# Side-chain changes in a nanobody against a bacterial transcriptional regulator

The starting design was a nanobody set against the C-terminal region of a bacterial transcriptional regulatory protein, mainly on its helices and neighbouring loops.

Target sequence: MNYSVDYQPEPEISINDLIICPCYRSVYLSDQHVSLTTKEFDLLYFLARHPGWALTKEQIYEAVWGEDSFGSCHTVENTIYRLRKKIEKNASSPEFIHTLIGYGYKFVAA

Starting nanobody: DVQLVESGGGLVQAGGSLRLSCAASGFTFSKYFMYWGRQAPGKGREWVSGISSDGDNTAYASSVKGRFTISRDNAKNTLYLQMNNLKPEDTALYYCVKPTRGYYGVSNSNSEYLYWGQGTQVTVSS

Backbone model:
Amino acid sequence: MNYSVDYQPEPEISINDLIICPCYRSVYLSDQHVSLTTKEFDLLYFLARHPGWALTKEQIYEAVWGEDSFGSCHTVENTIYRLRKKIEKNASSPEFIHTLIGYGYKFVAA
Amino acid sequence: DVQLVESGGGLVQAGGSLRLSCAASGFTFSKYFMYWGRQAPGKGREWVSGISSDGDNTAYASSVKGRFTISRDNAKNTLYLQMNNLKPEDTALYYCVKPTRGYYGVSNSNSEYLYWGQGTQVTVSS
């Protein structure tokens, strides 16, 4: 679909020093390439396209893994854990992906 | 088969209101984020609004923020768009949009598609 600059199915996202390039499935942090697995990329991009949304683990799982999977919220937690180690300067005090205790996760827009 | 059937469009004077509905079938509606898009005459399609699967999160294009309200009824498999204070520039064919793999699914094999309904025409006269 290619109808409008304002409605891009897969726009590039840039937040501070994090750049997410869907065309090449590439992520850069402080101009350094970050190697992500397919699901790590999909999860990151999904969250970053919904900045500020408080999303449950179930919502994230179904969005990223889809109908043809039988995984659980542990899959989301494990993938978030690995992703934070790669894109957060301090995974224990994340800048981009915040935990909402008892609920899920939120991606910070700023 | 995924089916999205929009209704509620029509001719309305500027400042008026319309409520669009989208009847969804062929998938588990309550598990998907849903969106409204529109296409004005001679222009490309543009995103209008989005809503999370449980309805707790919404977002709007700047051109409609404060005038349009997206909502959903998961028991009726129906998506809504309440449009108030309509302007001539809102004239467009409005589409209900279902993403593959939970909205903004990144194409892993170029098989990812957005499903669009046939649309409902909204015409705002001055």
């Amino acid at each position: 679909m290619n109808y409008s600059v304002d409605y891009q199915p897969e726009p590039e996202i840039s937040i501070n020093d994090l750049i997410i390039c869907p065309c090449y499935r590439s992520v850069y942090l402080s101009d350094q390439h970050v190697s992500l697995t397919t699901k790590e990329f999909d999860l990151l991009y999904f969250l970053a396209r919904h900045p500020g949304w408080a999303l449950t683990k179930e919502q994230i799982y179904e969005a990223v893994w889809g109908e043809d999977s039988f995984g659980s919220c542990h899959t989301v937690e494990n993938t978030i854990y690995r992703l934070r180690k790669k894109i957060e300067k301090n995974a224990s005090s994340p800048e981009f992906i915040h935990t909402l205790i008892g609920y899920g996760y939120k991606f910070v827009a700023a | 088969d995924v089916q999205l059937v929009e209704s509620g469009g029509g001719l309305v004077q500027a400042g008026g209101s319309l409520r669009l509905s989208c009847a969804a079938s062929g998938f588990t509606f309550s598990k998907y984020f849903m969106y409204w898009g529109r296409q004005a005459p001679g222009k490309g399609r543009e995103w209008v609004s989005g809503i999370s699967s449980d309805g707790d999160n919404t977002a709007y294009a700047s051109s409609v923020k404060g005038r349009f309200t997206i909502s959903r009824d998961n028991a009726k498999n129906t998506l809504y768009l309440q449009m108030n204070n309509l302007k001539p520039e809102d004239t467009a064919l409005y589409y209900c949009v279902k993403p593959t793999r939970g909205y903004y699914g990144v194409s892993n094999s170029n098989s990812e598609y957005l499903y669009w309904g046939q649309g409902t025409q909204v015409t705002v006269s001055s």

All structures and outcomes here were computed, and none was tested by experiment. Numbering is sequential along each chain, not by an antibody scheme.

In CDR1, Phe33 lay against the target's Phe46, His50, Trp53 and Leu55, and Tyr35 hydrogen-bonded to that histidine. CDR2 covered target Trp53 and hydrogen-bonded to Gln59. In CDR3, Arg101 formed a salt bridge with target Asp68. Each mutant was built on, and compared with, the best design so far: the incumbent.

## Y32F and D56G

Consider Y32F with D56G: predicted affinity rose. In CDR1, removing the hydroxyl of Tyr32 ended a hydrogen bond to target Glu67. In CDR2, Asp56 had only grazed target Tyr103. Neither replacement made a lasting contact and the pose shifted, so the gain had no evident source. Both changes were kept.

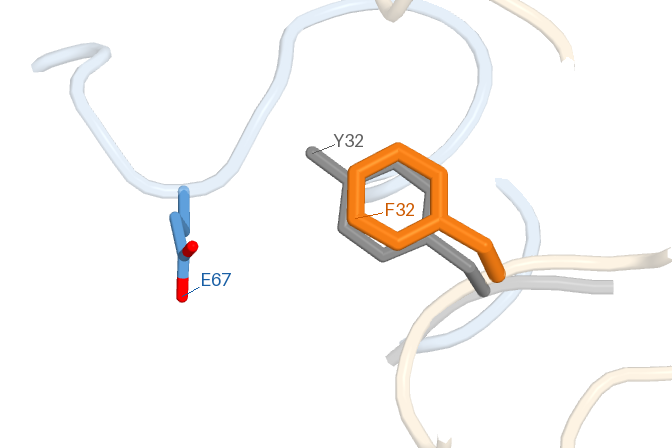
Y32F near target Glu67, with the old side chain gray, the new one orange and target residues blue. Only one of the repeated predictions is pictured each time, with dashes for its possible hydrogen bonds; only those that persist from model to model count as bonds in the text.

## G105A

G105A was expected to weaken binding. CDR3's Gly105 had brushed target Phe41 and Tyr45, whereas alanine brushed Glu10. Contacts appeared elsewhere, but Arg101 left target Gly66. Perhaps the loop needed glycine's flexibility.

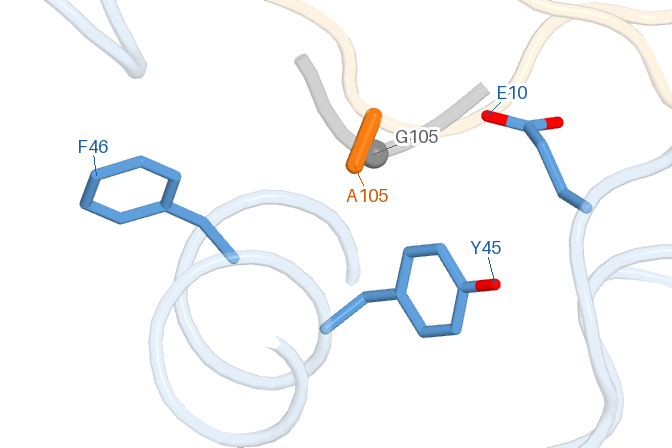
G105A with target Glu10, Tyr45 and Phe46.

## P99Y

With P99Y, predicted binding went up. This CDR3 proline had made no stable contact, but tyrosine packed against target Phe46 and Ala63, plausibly covering a hydrophobic patch. The pose shifted, and the binder's Tyr113 gained contacts with target Glu10 and Arg25. This mutant became the incumbent.

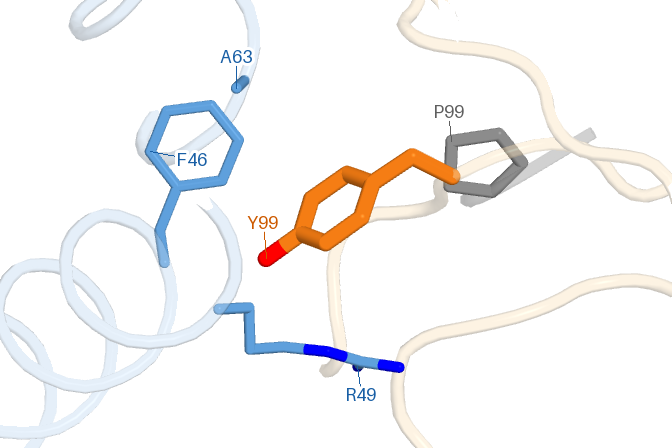
P99Y with target Phe46, Arg49 and Ala63.

## Y99K

Y99K was predicted to disfavor complex formation strongly. Lysine gave up the ring's packing and put a positive charge near target Arg49, probably a repulsive pairing. As the pose moved, Tyr113 lost its newly gained contacts.

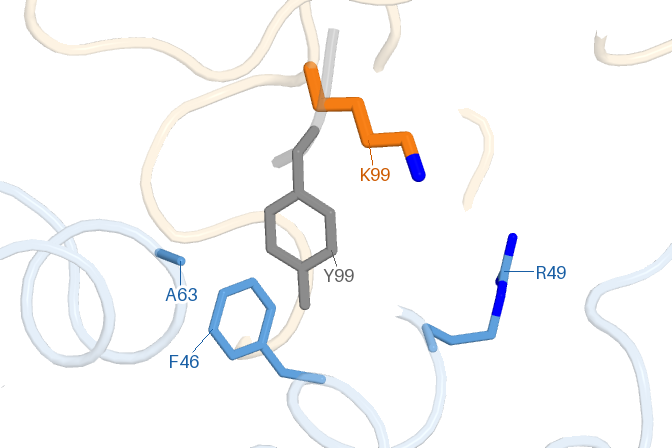
Y99K with target Phe46, Arg49 and Ala63.

## Y113D

The computed verdict on Y113D was highly detrimental. In CDR3, Tyr113 had packed on target Glu10 and Tyr45 and hydrogen-bonded to Glu10, Arg25 and Asp42. Aspartate held none of these in the shifted pose, presumably being too short, and ill matched to the acidic neighbours.

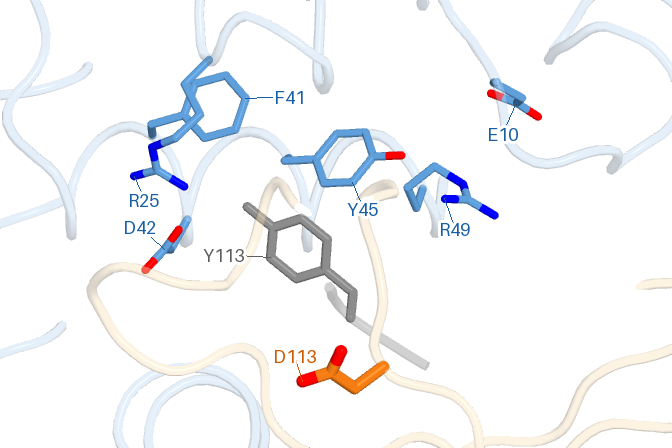
Y113D amid target Glu10, Arg25, Asp42 and Tyr45.

## E112G

E112G, in CDR3, favored binding in the model. Glycine surrendered a salt bridge with target Arg25 but retained the backbone hydrogen bond to Glu10. The binder's Ser109 and Ser111 now also bonded to Glu10, and Tyr104 reached target Lys39, although Ser53's bond to Gln59 and Tyr113's packing on Glu10 disappeared. Glycine may have let the loop settle around Glu10. The change was carried forward.

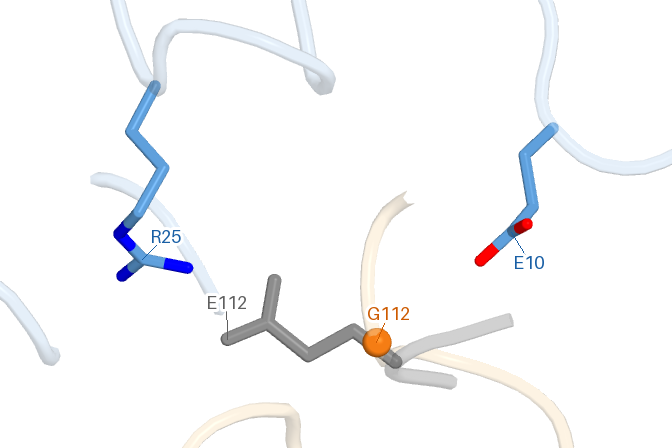
E112G beside target Glu10 and Arg25.

## Y99R and R101Q

Consider Y99R with R101Q: predicted affinity fell sharply. Arg99 traded the ring's packing for a salt bridge with target Glu10, but sat near the like-charged Arg49. Arg101, though close to target Lys39, had paired with Asp68 and lain along Ala63, Val64 and Trp65; glutamine merely skimmed Ala63. The pose shifted, and either change could have been responsible.

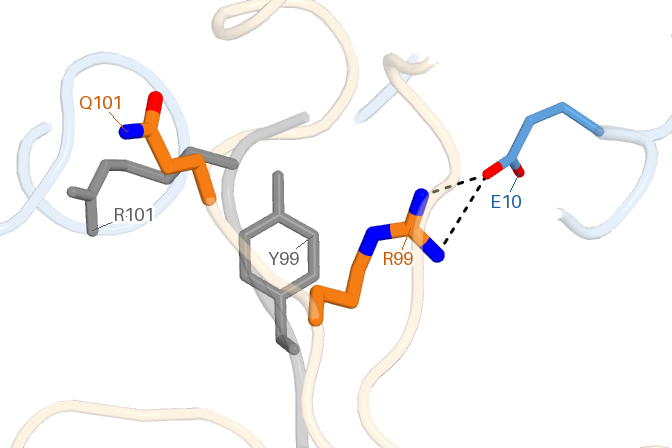
Y99R and R101Q with target Glu10, the old binder overlaid on the new pose.

## Y99L and G112E

Y99L with G112E was expected to weaken binding greatly. Leucine did not hold target Phe46 or Ala63, and the restored glutamate lacked glycine's backbone bond to Glu10. The pose moved, and Ser109 also let go of Glu10. Leucine may have been too small, but its effect was not isolated.

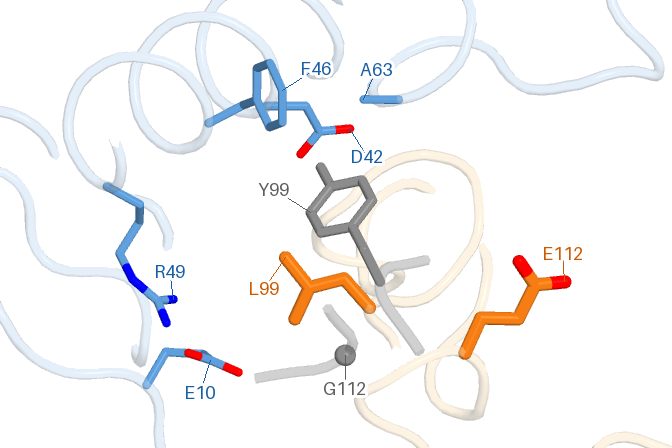
Y99L and G112E with target Glu10, Phe46, Arg49 and Ala63.

## N57W and Y99L

With N57W and Y99L, predicted binding dropped steeply. In CDR2, Asn57 had rested on target Trp53 and hydrogen-bonded to the backbone of Ala54, a fit that bulky tryptophan would struggle to copy. Tyr99's ring was gone too. The mutant could not be placed reliably, leaving the cause uncertain.

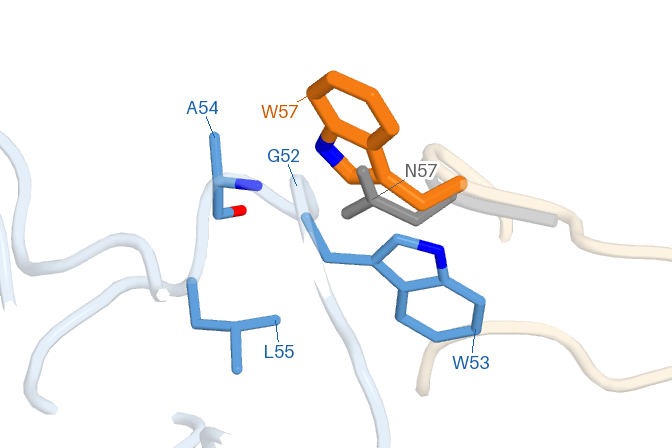
N57W overlaid on the earlier pose, near target Trp53, Ala54 and Leu55.

## L114F

L114F likely left complex formation about the same. CDR3's Leu114 had touched target Pro9 and Glu10; in a shifted pose, phenylalanine met Glu10, Tyr45 and Arg49. Binder residues 112 and 113 lost their backbone bonds to Glu10, possibly cancelling the gains. Leucine stayed.

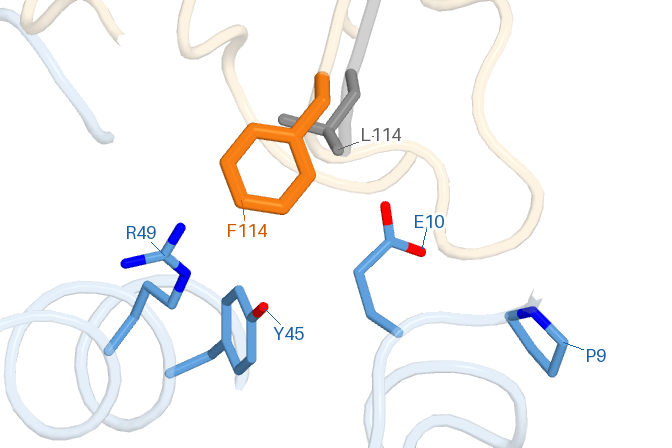
L114F with target Pro9, Glu10, Tyr45 and Arg49.

## S53F

The modelled verdict on S53F was severely detrimental. CDR2's serine had hardly reached target Gln59, while phenylalanine pressed against Gln59 and Glu62. Elsewhere, Arg101 lost its salt bridge to target Asp68 and Tyr104 left Lys39. A large nonpolar ring probably suited this polar spot poorly.

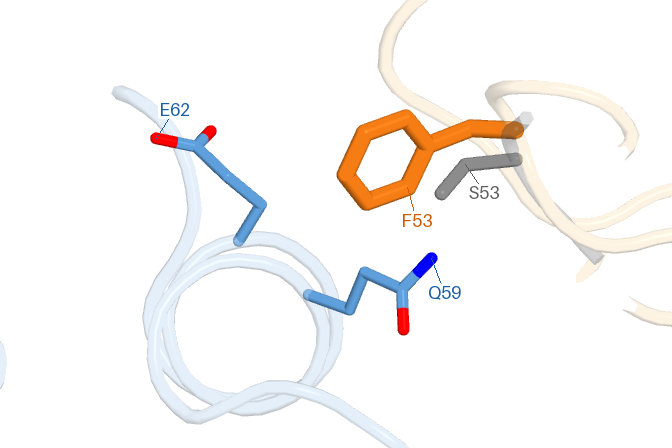
S53F beside target Gln59 and Glu62.

## S52Y and S111H

S52Y in CDR2 with S111H in CDR3 strongly disfavored binding in the model. Ser52 had sat against target Trp53, and Ser111 against Glu10 and Pro22. Larger side chains may have crowded either site, but no trustworthy pose emerged to show this.

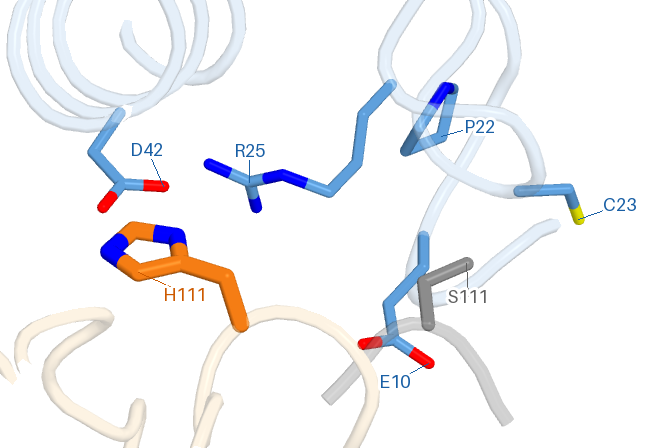
S111H overlaid on the earlier pose, near target Glu10, Pro22 and Arg25.

## Y104H

Consider Y104H: predicted affinity was essentially unchanged. Histidine dropped this CDR3 tyrosine's contact with target Lys39. Arg101 switched its salt bridge from target Asp68 to Glu62, and two bonds to Glu10 vanished while Tyr99 gained Arg49. These exchanges apparently balanced, and the incumbent stood.

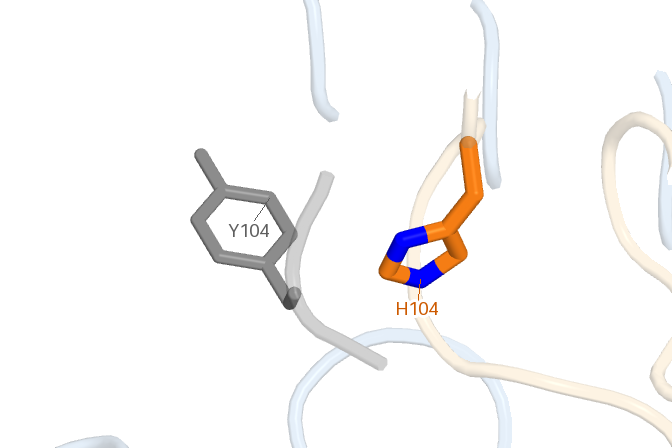
Y104H, the old binder overlaid on the new pose, with no target residue near enough to draw.

## Y103S

Y103S was expected to leave binding much as it was. Serine lost the CDR3 ring's packing on target Thr38, while Ser53 regained its bond to Gln59. The ring seemed dispensable, though the change was not adopted.

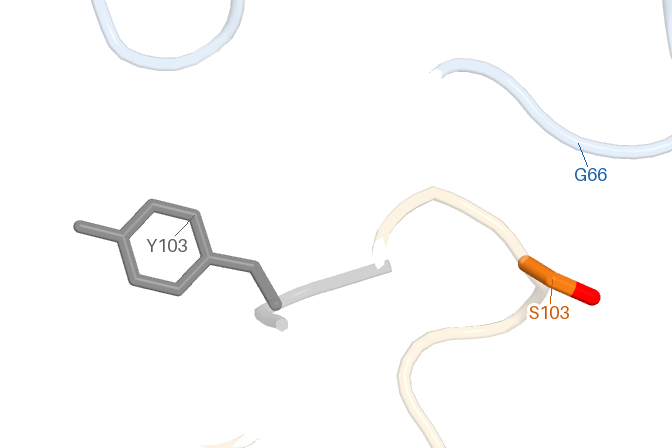
Y103S near target Gly66, the old binder overlaid on the new pose.

## Y113F

With Y113F, predicted binding stayed about level. Phenylalanine lost the hydrogen bonds to target Arg25 and Asp42 but kept the backbone bond to Glu10 and the packing on Phe41, Asp42 and Tyr45, adding Pro22. The ring therefore seemed to matter more than its hydroxyl. Tyrosine was retained.

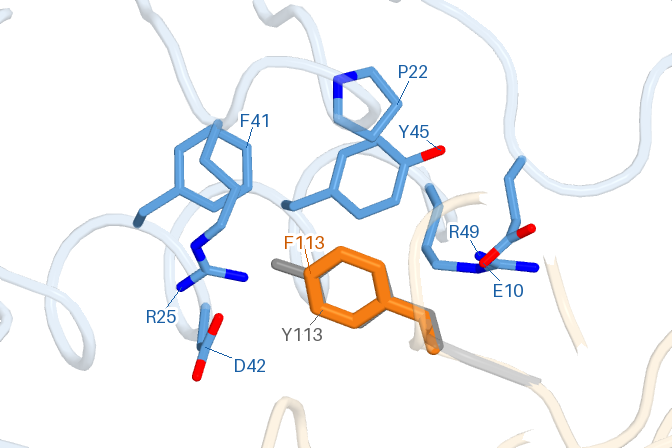
Y113F amid target Pro22, Arg25, Phe41, Asp42 and Tyr45.

## Y103R

Y103R likely made little difference to complex formation. Arginine left target Thr38 for Asp68, packing there and making a backbone hydrogen bond. Arg101 moved its salt bridge from Asp68 to target Asp42, near the like-charged Arg25. The reshuffle brought no apparent advantage, so the incumbent remained.

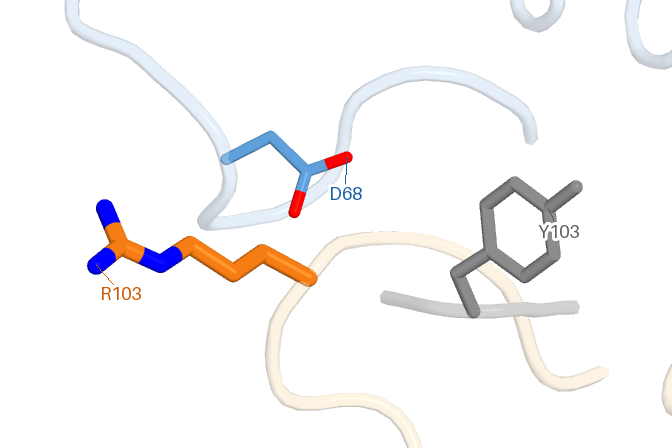
Y103R near target Asp68, the old binder overlaid on the new pose.

## Y104W

The computed verdict on Y104W was inconsequential. Like histidine, tryptophan lost target Lys39 and found no steady partner, suggesting that this contact contributed little. The change was not kept.

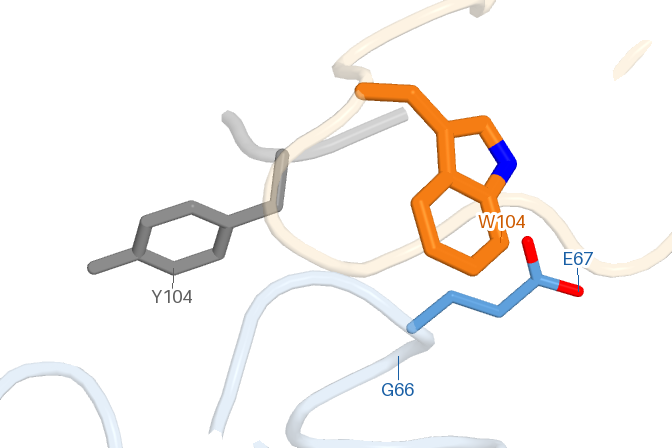
Y104W near target Gly66 and Glu67, the old binder overlaid on the new pose.

## Y113Q

Y113Q heavily disfavored binding in the model. Glutamine lost all of tyrosine's contacts and only grazed target Val5 and Tyr7, with the nanobody in a different pose. As with aspartate, a polar group apparently could not replace the ring.

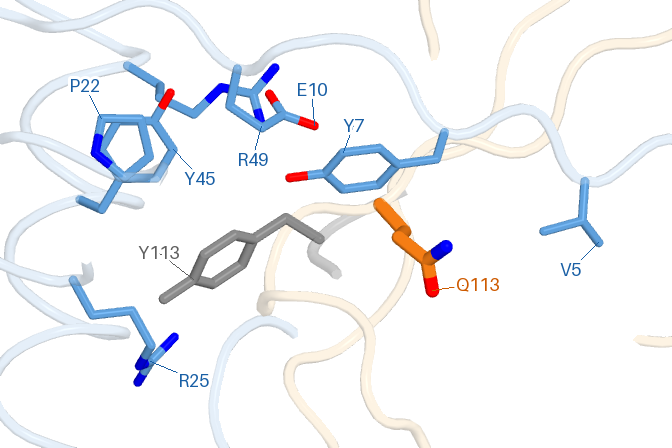
Y113Q with target Val5, Tyr7, Glu10 and Tyr45.

## The final design

The best design combined Y32F, D56G, P99Y and E112G. It was predicted to bind far better than the start, with a confidently modelled interface.

Final nanobody: DVQLVESGGGLVQAGGSLRLSCAASGFTFSKFFMYWGRQAPGKGREWVSGISSDGGNTAYASSVKGRFTISRDNAKNTLYLQMNNLKPEDTALYYCVKYTRGYYGVSNSNSGYLYWGQGTQVTVSS

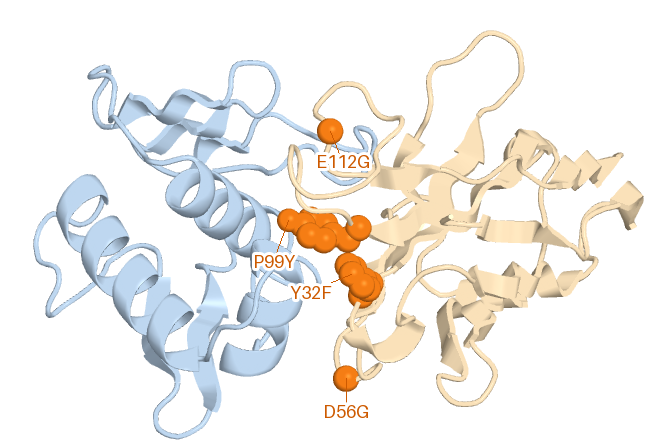
The final complex, with the target pale blue, the binder pale orange and side chains that differ from the start as orange spheres.

## What this target wants

The predictions favored aromatic rings at two CDR3 positions: tyrosine at 99, against target Phe46 and Ala63, and tyrosine or phenylalanine at 113, against Phe41 and Tyr45. They also favored glycine at 112, within a stretch that hydrogen-bonded to target Glu10, and glycine over alanine at 105.

The binder's Phe33, Tyr35, Ser52 and Asn57 held the patch around target His50 and Trp53, and Arg101 reached Asp68, though none was changed alone. Binder positions 103, 104 and 114 tolerated the replacements tried.

The predictions argued against positive charge at 99, near target Arg49, against aspartate or glutamine at 113, and against a bulky ring at 53. Enlarging binder residues 52, 57 or 111 also looked risky, but that evidence came only from paired changes.